# A minibinder interface on a Sphingomonadales lyase

The starting design was a mostly helical, 65-residue minibinder modelled against a largely acidic face of a lyase from Sphingomonadales. All structures and binding outcomes described here came from computation, and none was measured in an experiment.

Target sequence: MTNESEEYRPPSAFLQQLIDEEPALSGSADADAKLAELIELTGDADPANRDWALLILGQSEVETPEVLAALVAGMDDEEHEAALEALIGVAMRAPALALPRVRELLDGDTVDSMALEAAAYVADPSLLPLLEAIGREVEDDDDVFTTVLAEAIEACTRGSAPETV

Starting design: MIRDMTIKELREYVNSLSDDELEDFFKRALSEPLSRGQKREVRLLMKAYSHKTGKFFRFILLLRR

Predicted structure:
Amino acid sequence: MTNESEEYRPPSAFLQQLIDEEPALSGSADADAKLAELIELTGDADPANRDWALLILGQSEVETPEVLAALVAGMDDEEHEAALEALIGVAMRAPALALPRVRELLDGDTVDSMALEAAAYVADPSLLPLLEAIGREVEDDDDVFTTVLAEAIEACTRGSAPETV
Amino acid sequence: MIRDMTIKELREYVNSLSDDELEDFFKRALSEPLSRGQKREVRLLMKAYSHKTGKFFRFILLLRR
């Protein structure tokens, strides 16, 4: 048995190529065409295609208003994971637009670690009471959830998103 | 160590890992200073392998409030 049979992948051959080849999404006519097709797939009928398209688009370096608009629309996706990918992409680009949804998610009955990732990018100190309340509910262990929570608390304390090298 | 890897090296390395090693790698990757390209690749890989490591790096916590 190989890892290939166990991977979650989108049905779209185009998205599979983007995942495998990671081509540029700006800076040429070919890149512009790929970006346009990617944006269309954020509205595709298949939720796996929307989920992957919103991840790839959100994590891209493209900062155009068209990209932001697609991500903002994606925050309302009925597929929870796709909506969270979109939220992270909005949080990275326009924290003020993401803040109300992040606050709503952190105040809910359940908290997804992806909402904590978005909170780190929003980096608004007003989220600290919610994040600290979550911290009081979490068992003291060394898992991914507590790691992502700690980063969100640090970012909101600083008032600035996590930096890259 | 991770910061010294190219994207191709990262992908090949992760594809070689056992399930236990995947969880440890993703946890470490989330806490290390990585380039934007490396962070993007880690996110793609985390989604691709979510069915193998889903309970370890994507958590839903039920809160009483």

The binder's third helix formed the centre of the interface. Its Lys47 lay among target Tyr8, Trp52 and Leu55 and made salt bridges to target Asp51 and Glu85, while binder Arg43 paired with target Glu85 and Glu117. Binder Leu44 and Ala48 rested against target Trp52. On one flank, Arg11 of the binder's first helix reached target Glu22. On the other, the binder's fourth helix and C-terminal strand made backbone hydrogen bonds with target Asp109, Val111 and Ser113.

## The third helix and its neighbours

Trial 1 changed lysine 52 to arginine and lysine 55 to proline, and came out ahead of the starting design in the prediction. At the end of the third helix, Arg52 kept the salt bridge to target Glu6, an interaction that suits its guanidinium group. Position 55, in the fourth helix, had no lasting target contact as either residue, although proline may have stiffened the backbone. The separate effects were unresolved, and both changes passed into the parent, the running best on which each trial was built.

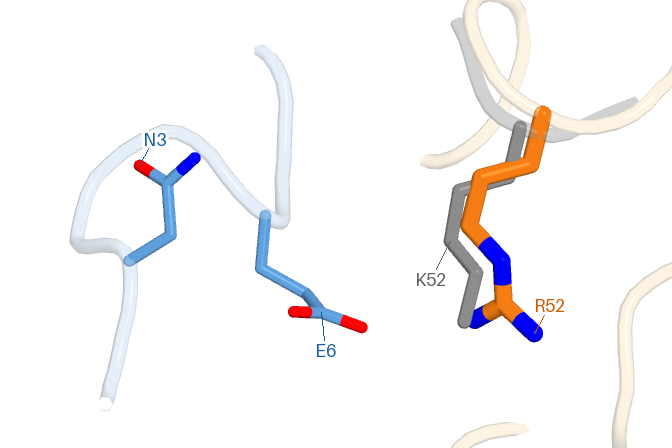
Lysine 52 to arginine near target Asn3 and Glu6, with the old side chain in gray, the new one in orange and target residues in blue. Each close-up shows one of several predicted models, with close polar atoms joined by dashes; a bond that most other predictions lack is treated as absent in the text.

Trial 2 combined leucine 30 to isoleucine, lysine 47 to methionine and arginine 52 to threonine, and fell far behind the parent in the prediction. The variant could not be placed reliably on the target. In the parent, Leu30 of the second helix met target Val144, while Lys47 and Arg52 paired with target acids. Losing those positive charges was a plausible cause, but no single change could be blamed.

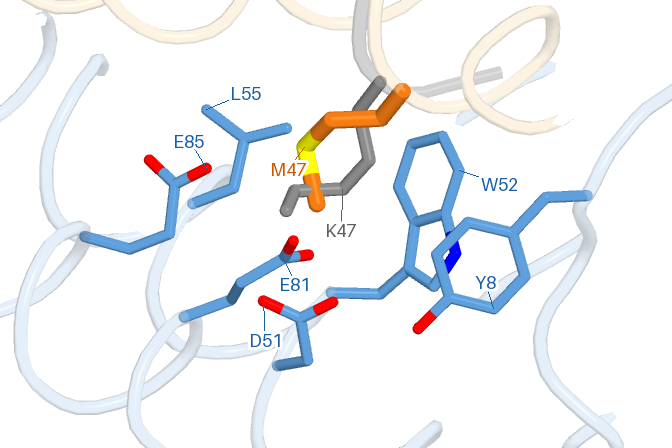
Lysine 47 to methionine, with the variant overlaid on the parent's pose, among target Tyr8, Asp51, Trp52 and Glu85.

Changing phenylalanine 56 to glutamate in trial 3 left the prediction level, and the parent was retained. In the fourth helix, Phe56 had leaned on target Val144, whereas Glu56 only grazed target Asp142. Binder Phe59 took over from Ile60 against target Phe145. The ring at position 56 therefore appeared dispensable.

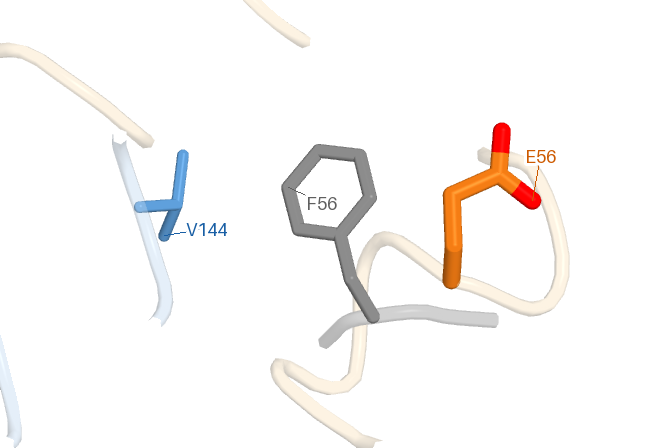
Phenylalanine 56 to glutamate beside target Val144.

Trial 4, lysine 47 to leucine with leucine 62 to glutamate, came out far behind in the prediction. No dependable binding arrangement emerged. Leucine could not replace the salt bridges to target Asp51 and Glu85. In the binder's strand, Leu62 had only brushed target Asp109 and Thr110, but a glutamate there may have added repulsion.

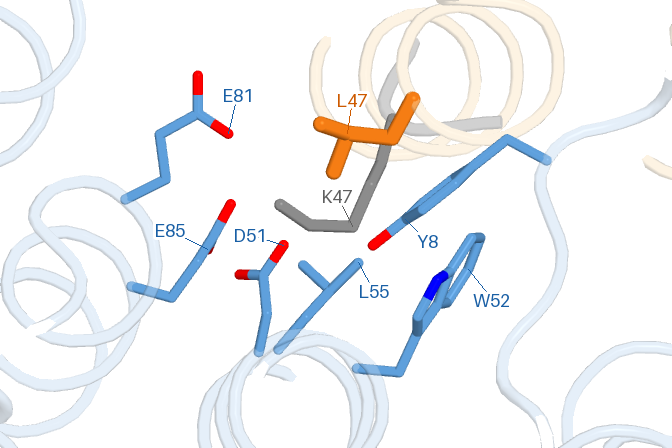
Lysine 47 to leucine among target Tyr8, Asp51, Trp52, Leu55 and Glu85.

Trial 5 changed only lysine 47 to arginine, and the prediction put it far behind the parent. The binder's placement became uncertain even though the charge was preserved, so charge alone did not satisfy this site. Lysine's slender chain probably fitted between target Tyr8, Trp52 and Leu55 and delivered a compact amine to the acids, where the broader guanidinium could not follow. A need for both shape and charge would also fit the methionine and leucine variants.

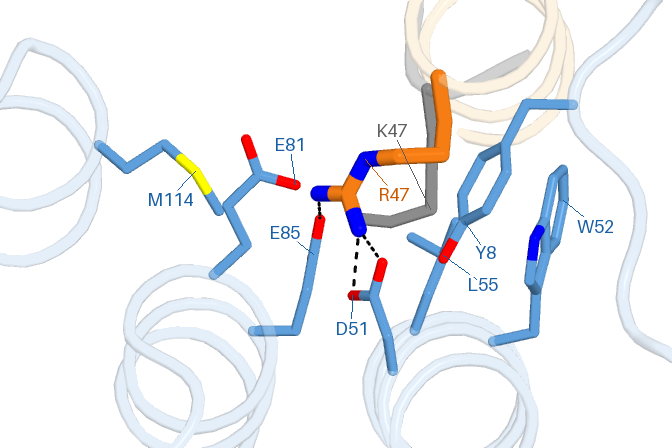
Lysine 47 to arginine among target Tyr8, Asp51, Trp52, Glu85 and Met114.

In trial 6, lysine 27 to proline, serine 35 to arginine and arginine 43 to valine together landed far behind in the prediction. The modelled complex was too uncertain to interpret. In the parent, Lys27 met target Val144, the loop residue Ser35 skimmed target Val165, and Arg43 bridged target Glu85 and Glu117. Valine could not make those salt bridges, and proline may have distorted the second helix, but neither explanation was tested alone.

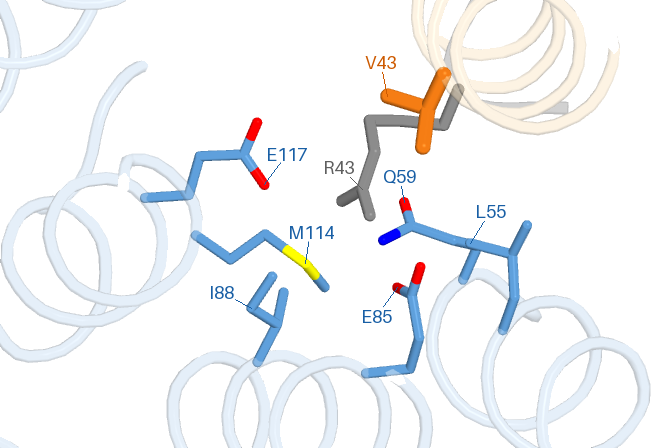
Arginine 43 to valine near target Leu55, Gln59, Glu85 and Glu117.

## The surface around target Trp52 and Glu22

Trial 7 changed arginine 11 to glycine, arginine 40 to isoleucine and leucine 44 to valine, and came out behind in the prediction. Gly11 lost the salt bridge to target Glu22 and the hydrogen bond to the backbone of target Ile19. In the third helix, Ile40 still met target Gln59, while the shorter Val44 kept target Trp52 but no longer reached Leu55. Reduced positive charge and thinner packing could each have contributed.

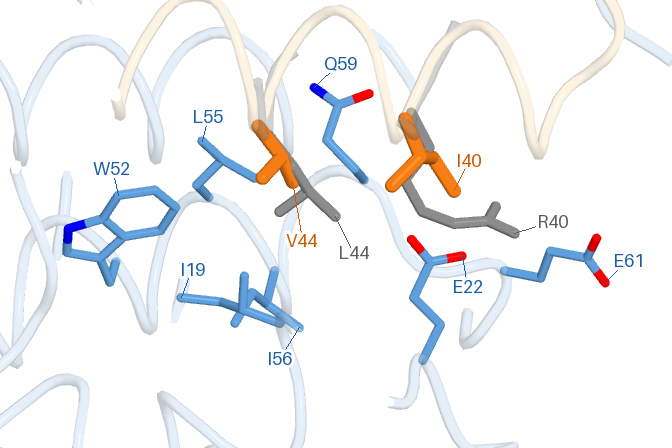
Leucine 44 to valine and arginine 40 to isoleucine near target Glu22, Trp52, Leu55 and Gln59.

Trial 8, glutamate 41 to valine, finished even with the parent in the prediction and was not kept. Glu41, in the third helix, had sat close to the like charge of target Glu22, which Val41 hardly reached. Removing this apparent repulsion brought no net gain, perhaps because solvent already screened the charges.

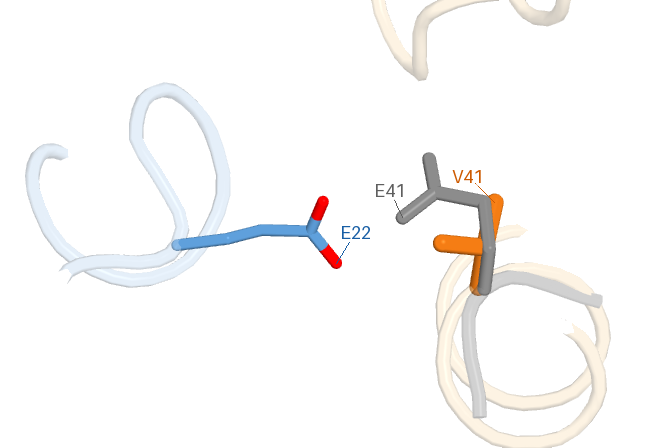
Glutamate 41 to valine opposite target Glu22.

With alanine 48 to leucine, trial 9 came out ahead in the prediction and became the parent. Leu48 preserved the backbone hydrogen bond to target Tyr8 and the contacts with target Glu7 and Trp52, and extended to target Arg9. The larger nonpolar side chain probably filled space that alanine had left open beside the tryptophan. Elsewhere on the third helix, Arg40 gained a salt bridge to target Glu61, and Arg43 lost its pairing with target Glu85.

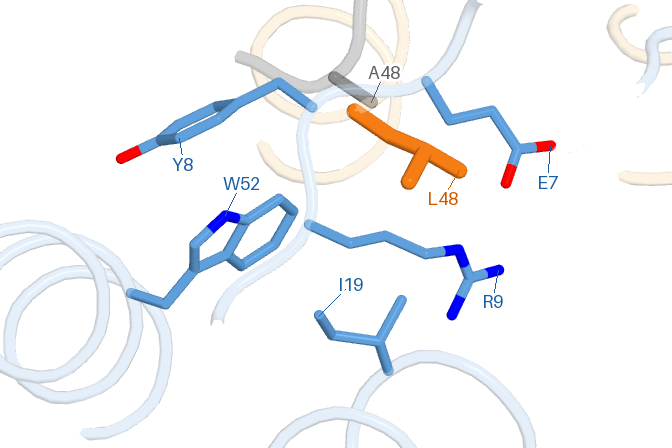
Alanine 48 to leucine among target Glu7, Tyr8, Arg9, Ile19 and Trp52.

## The C-terminal strand and the helical face

Trial 10 paired serine 31 to lysine with leucine 62 to lysine and drew level in the prediction. In the second helix, Lys31 made fuller contact with target Thr147 than serine had. Lys62 stayed at the fringe of target Asp109 and Thr110 without forming a salt bridge. Simply adding positive charge near an acidic surface seemed insufficient, and neither change was kept.

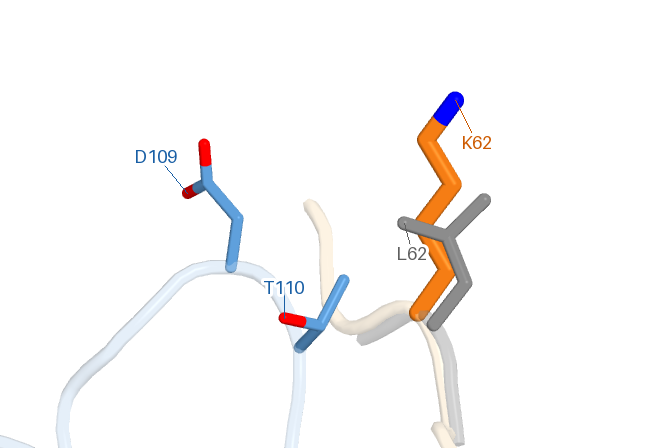
Leucine 62 to lysine beside target Asp109 and Thr110.

Leucine 63 to tyrosine, in trial 11, made no appreciable difference to the prediction. In the binder's strand, Leu63 had made only glancing contact with target Glu137, and Tyr63 found no consistent partner. The ring apparently had little to engage in this arrangement, and the parent stood.

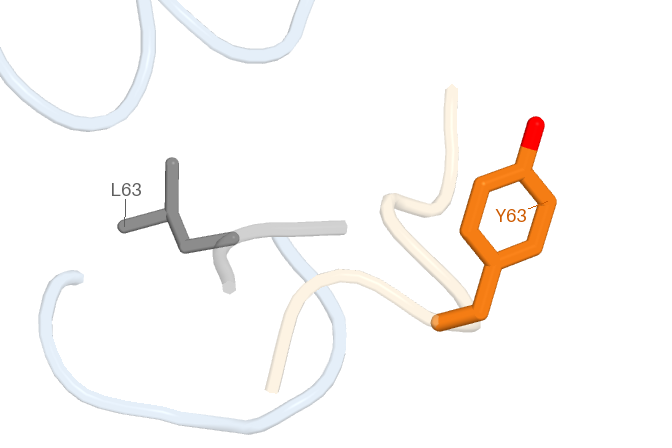
Leucine 63 to tyrosine, with the parent overlaid on the new pose and no target residue near enough to draw.

Trial 12 changed arginine 40 to leucine, tyrosine 49 to phenylalanine and leucine 62 to phenylalanine, and ended behind the parent in the prediction. Leu40 remained against target Gln59 but could not pair with Glu61. Phe49 kept the third helix's contact with target Glu7, and Phe62 settled onto target Thr110. As in trial 7, a nonpolar residue at position 40 may have suited its polar surroundings poorly, although neither trial isolated it.

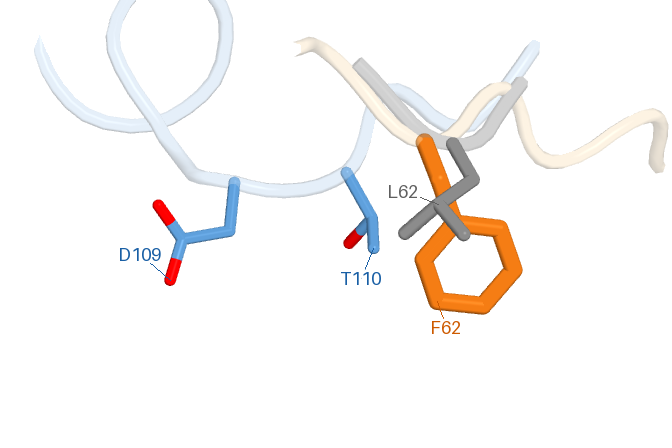
Leucine 62 to phenylalanine beside target Asp109 and Thr110.

In trial 13, arginine 3 to glutamine and leucine 44 to isoleucine left the prediction essentially unchanged and were not adopted. Position 3, in a loop, had no persistent target contact, and Ile44 rested on target Trp52 as leucine had. The salt bridge between binder Arg40 and target Glu61 disappeared without evident cost, suggesting that its loss alone did not explain trial 12.

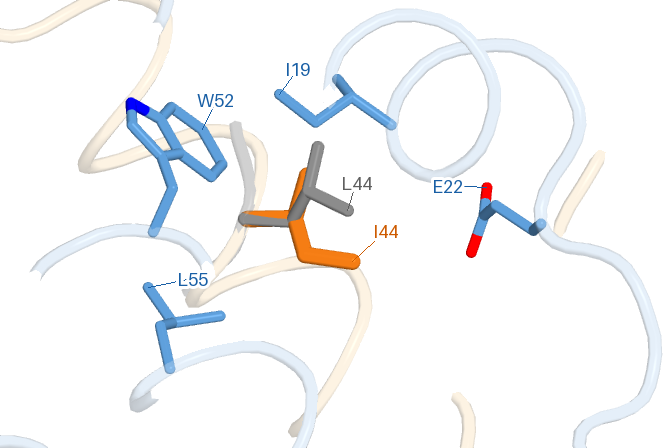
Leucine 44 to isoleucine near target Ile19, Glu22, Trp52 and Leu55.

Trial 14 combined serine 31 to arginine, tyrosine 49 to phenylalanine and leucine 61 to isoleucine, and came out level in the prediction, leaving the parent in place. Arg31 hydrogen-bonded to the backbone of target Asp142, and Ile61 in the fourth helix sat more firmly against target Thr110, with no net benefit. Phe49 again held target Glu7, so the tyrosine hydroxyl seemed to matter little.

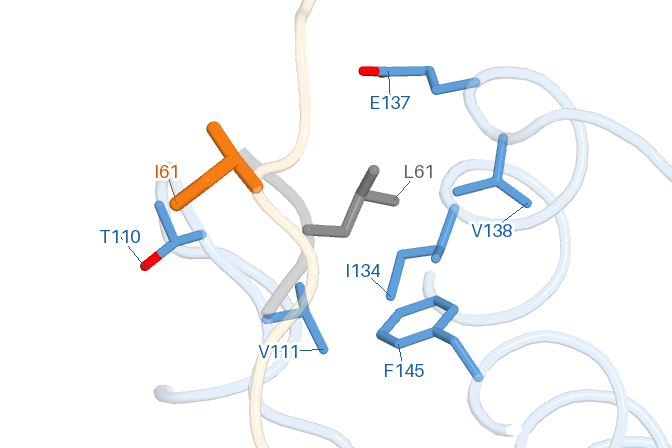
Leucine 61 to isoleucine near target Thr110, Val111, Glu137 and Phe145.

Trial 15 changed leucine 44 to lysine, leucine 48 to alanine and arginine 52 to lysine, and dropped behind in the prediction. Lys44 kept target Trp52, reached Ile19 and formed a salt bridge with Glu22, but binder Arg11 lost its own bridge to that glutamate. Ala48 gave up target Arg9, and Lys52 scarcely met target Glu6. Reversing the gain at position 48 probably contributed, and the new salt bridge may merely have replaced an existing one.

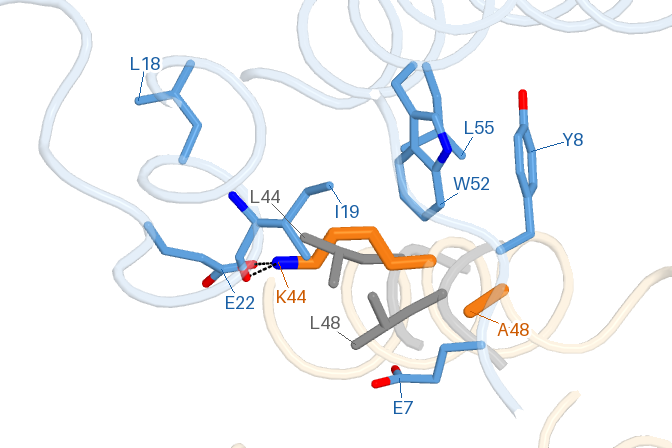
Leucine 48 to alanine and leucine 44 to lysine near target Glu7, Tyr8, Ile19, Glu22 and Trp52.

Trial 16 brought together leucine 44 to isoleucine, isoleucine 60 to serine and leucine 63 to tyrosine, and came out ahead in the prediction. The binder shifted on the target. Tyr63 now made a backbone hydrogen bond with target Val111, hydrogen-bonded to Glu137 and lay against Val138 and Phe145, a setting suited to a ring with a polar tip. Binder Leu61 paired its backbone with target Ser113, and binder Leu48 reached target Ile19. Ile44 stayed on target Trp52, while position 60 exchanged faint contacts with target Thr110 and Val111 for a faint one with Phe145.

Neither Tyr63 nor Ile44 had brought a gain in earlier trials. Ser60 may have let the strand settle where the tyrosine could be used, but it was never tested alone. All three changes were carried forward.

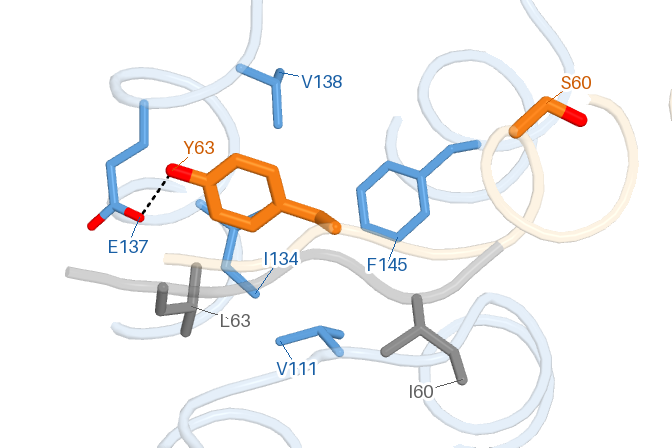
Leucine 63 to tyrosine and isoleucine 60 to serine, with the parent overlaid on the new pose, near target Val111, Glu137, Val138 and Phe145.

Trial 17 applied serine 31 to lysine and leucine 62 to lysine to this parent, and the prediction placed it behind. Lys31 again met target Thr147. Leu62 had been resting on target Thr110 and Asp112, whereas Lys62 made a backbone hydrogen bond with target Asp109. The binder moved, breaking the bonds from its Leu61 to target Ser113 and separating its Leu48 from target Ile19. Changes tolerated in trial 10 were thus costly here, possibly because Leu62 now helped to align the strand.

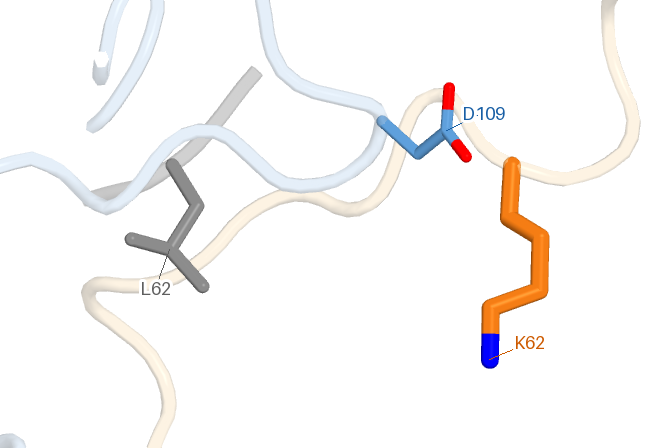
Leucine 62 to lysine beside target Asp109, with the parent overlaid on the new pose.

## The whole interface

The best design was that of trial 16, which came out far ahead of the starting design in the prediction and had a confidently modelled interface. It carried leucine 44 to isoleucine, alanine 48 to leucine, lysine 52 to arginine, lysine 55 to proline, isoleucine 60 to serine and leucine 63 to tyrosine.

Final design: MIRDMTIKELREYVNSLSDDELEDFFKRALSEPLSRGQKREVRILMKLYSHRTGPFFRFSLLYRR

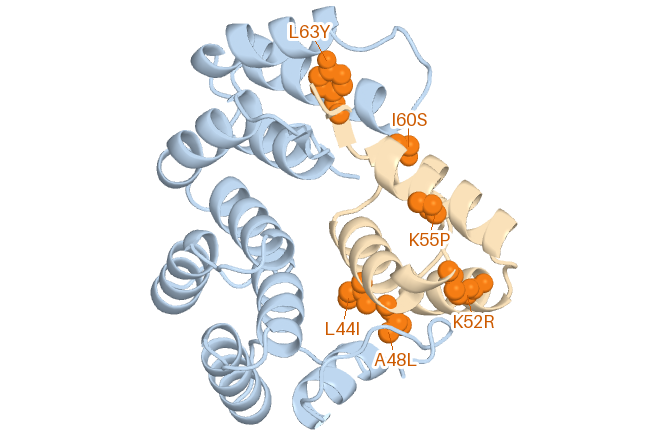
The final complex, with the target in pale blue, the binder in pale orange and side chains that differ from the start as orange spheres.

The predictions favored a binder anchored by lysine at position 47, with its chain against target Tyr8, Trp52 and Leu55 and its charge paired with target Asp51 and Glu85. Beside target Trp52, they preferred leucine to alanine at binder position 48 and accepted leucine or isoleucine at 44. Arginines at binder positions 11, 40 and 43, facing target Glu22, Gln59 and Glu117, appeared worth keeping, although that evidence came from combined changes. At the binder's C-terminal end, the favored arrangement paired its backbone with target Val111 and Ser113, with leucine at 62 and, in the company of Ser60 and Ile44, tyrosine at 63.

The predictions argued most strongly against replacing binder Lys47, even with arginine. They also disfavored combinations that removed the interface arginines or disturbed the aligned strand, and gave no reward for extra positive charge at the edge of the interface.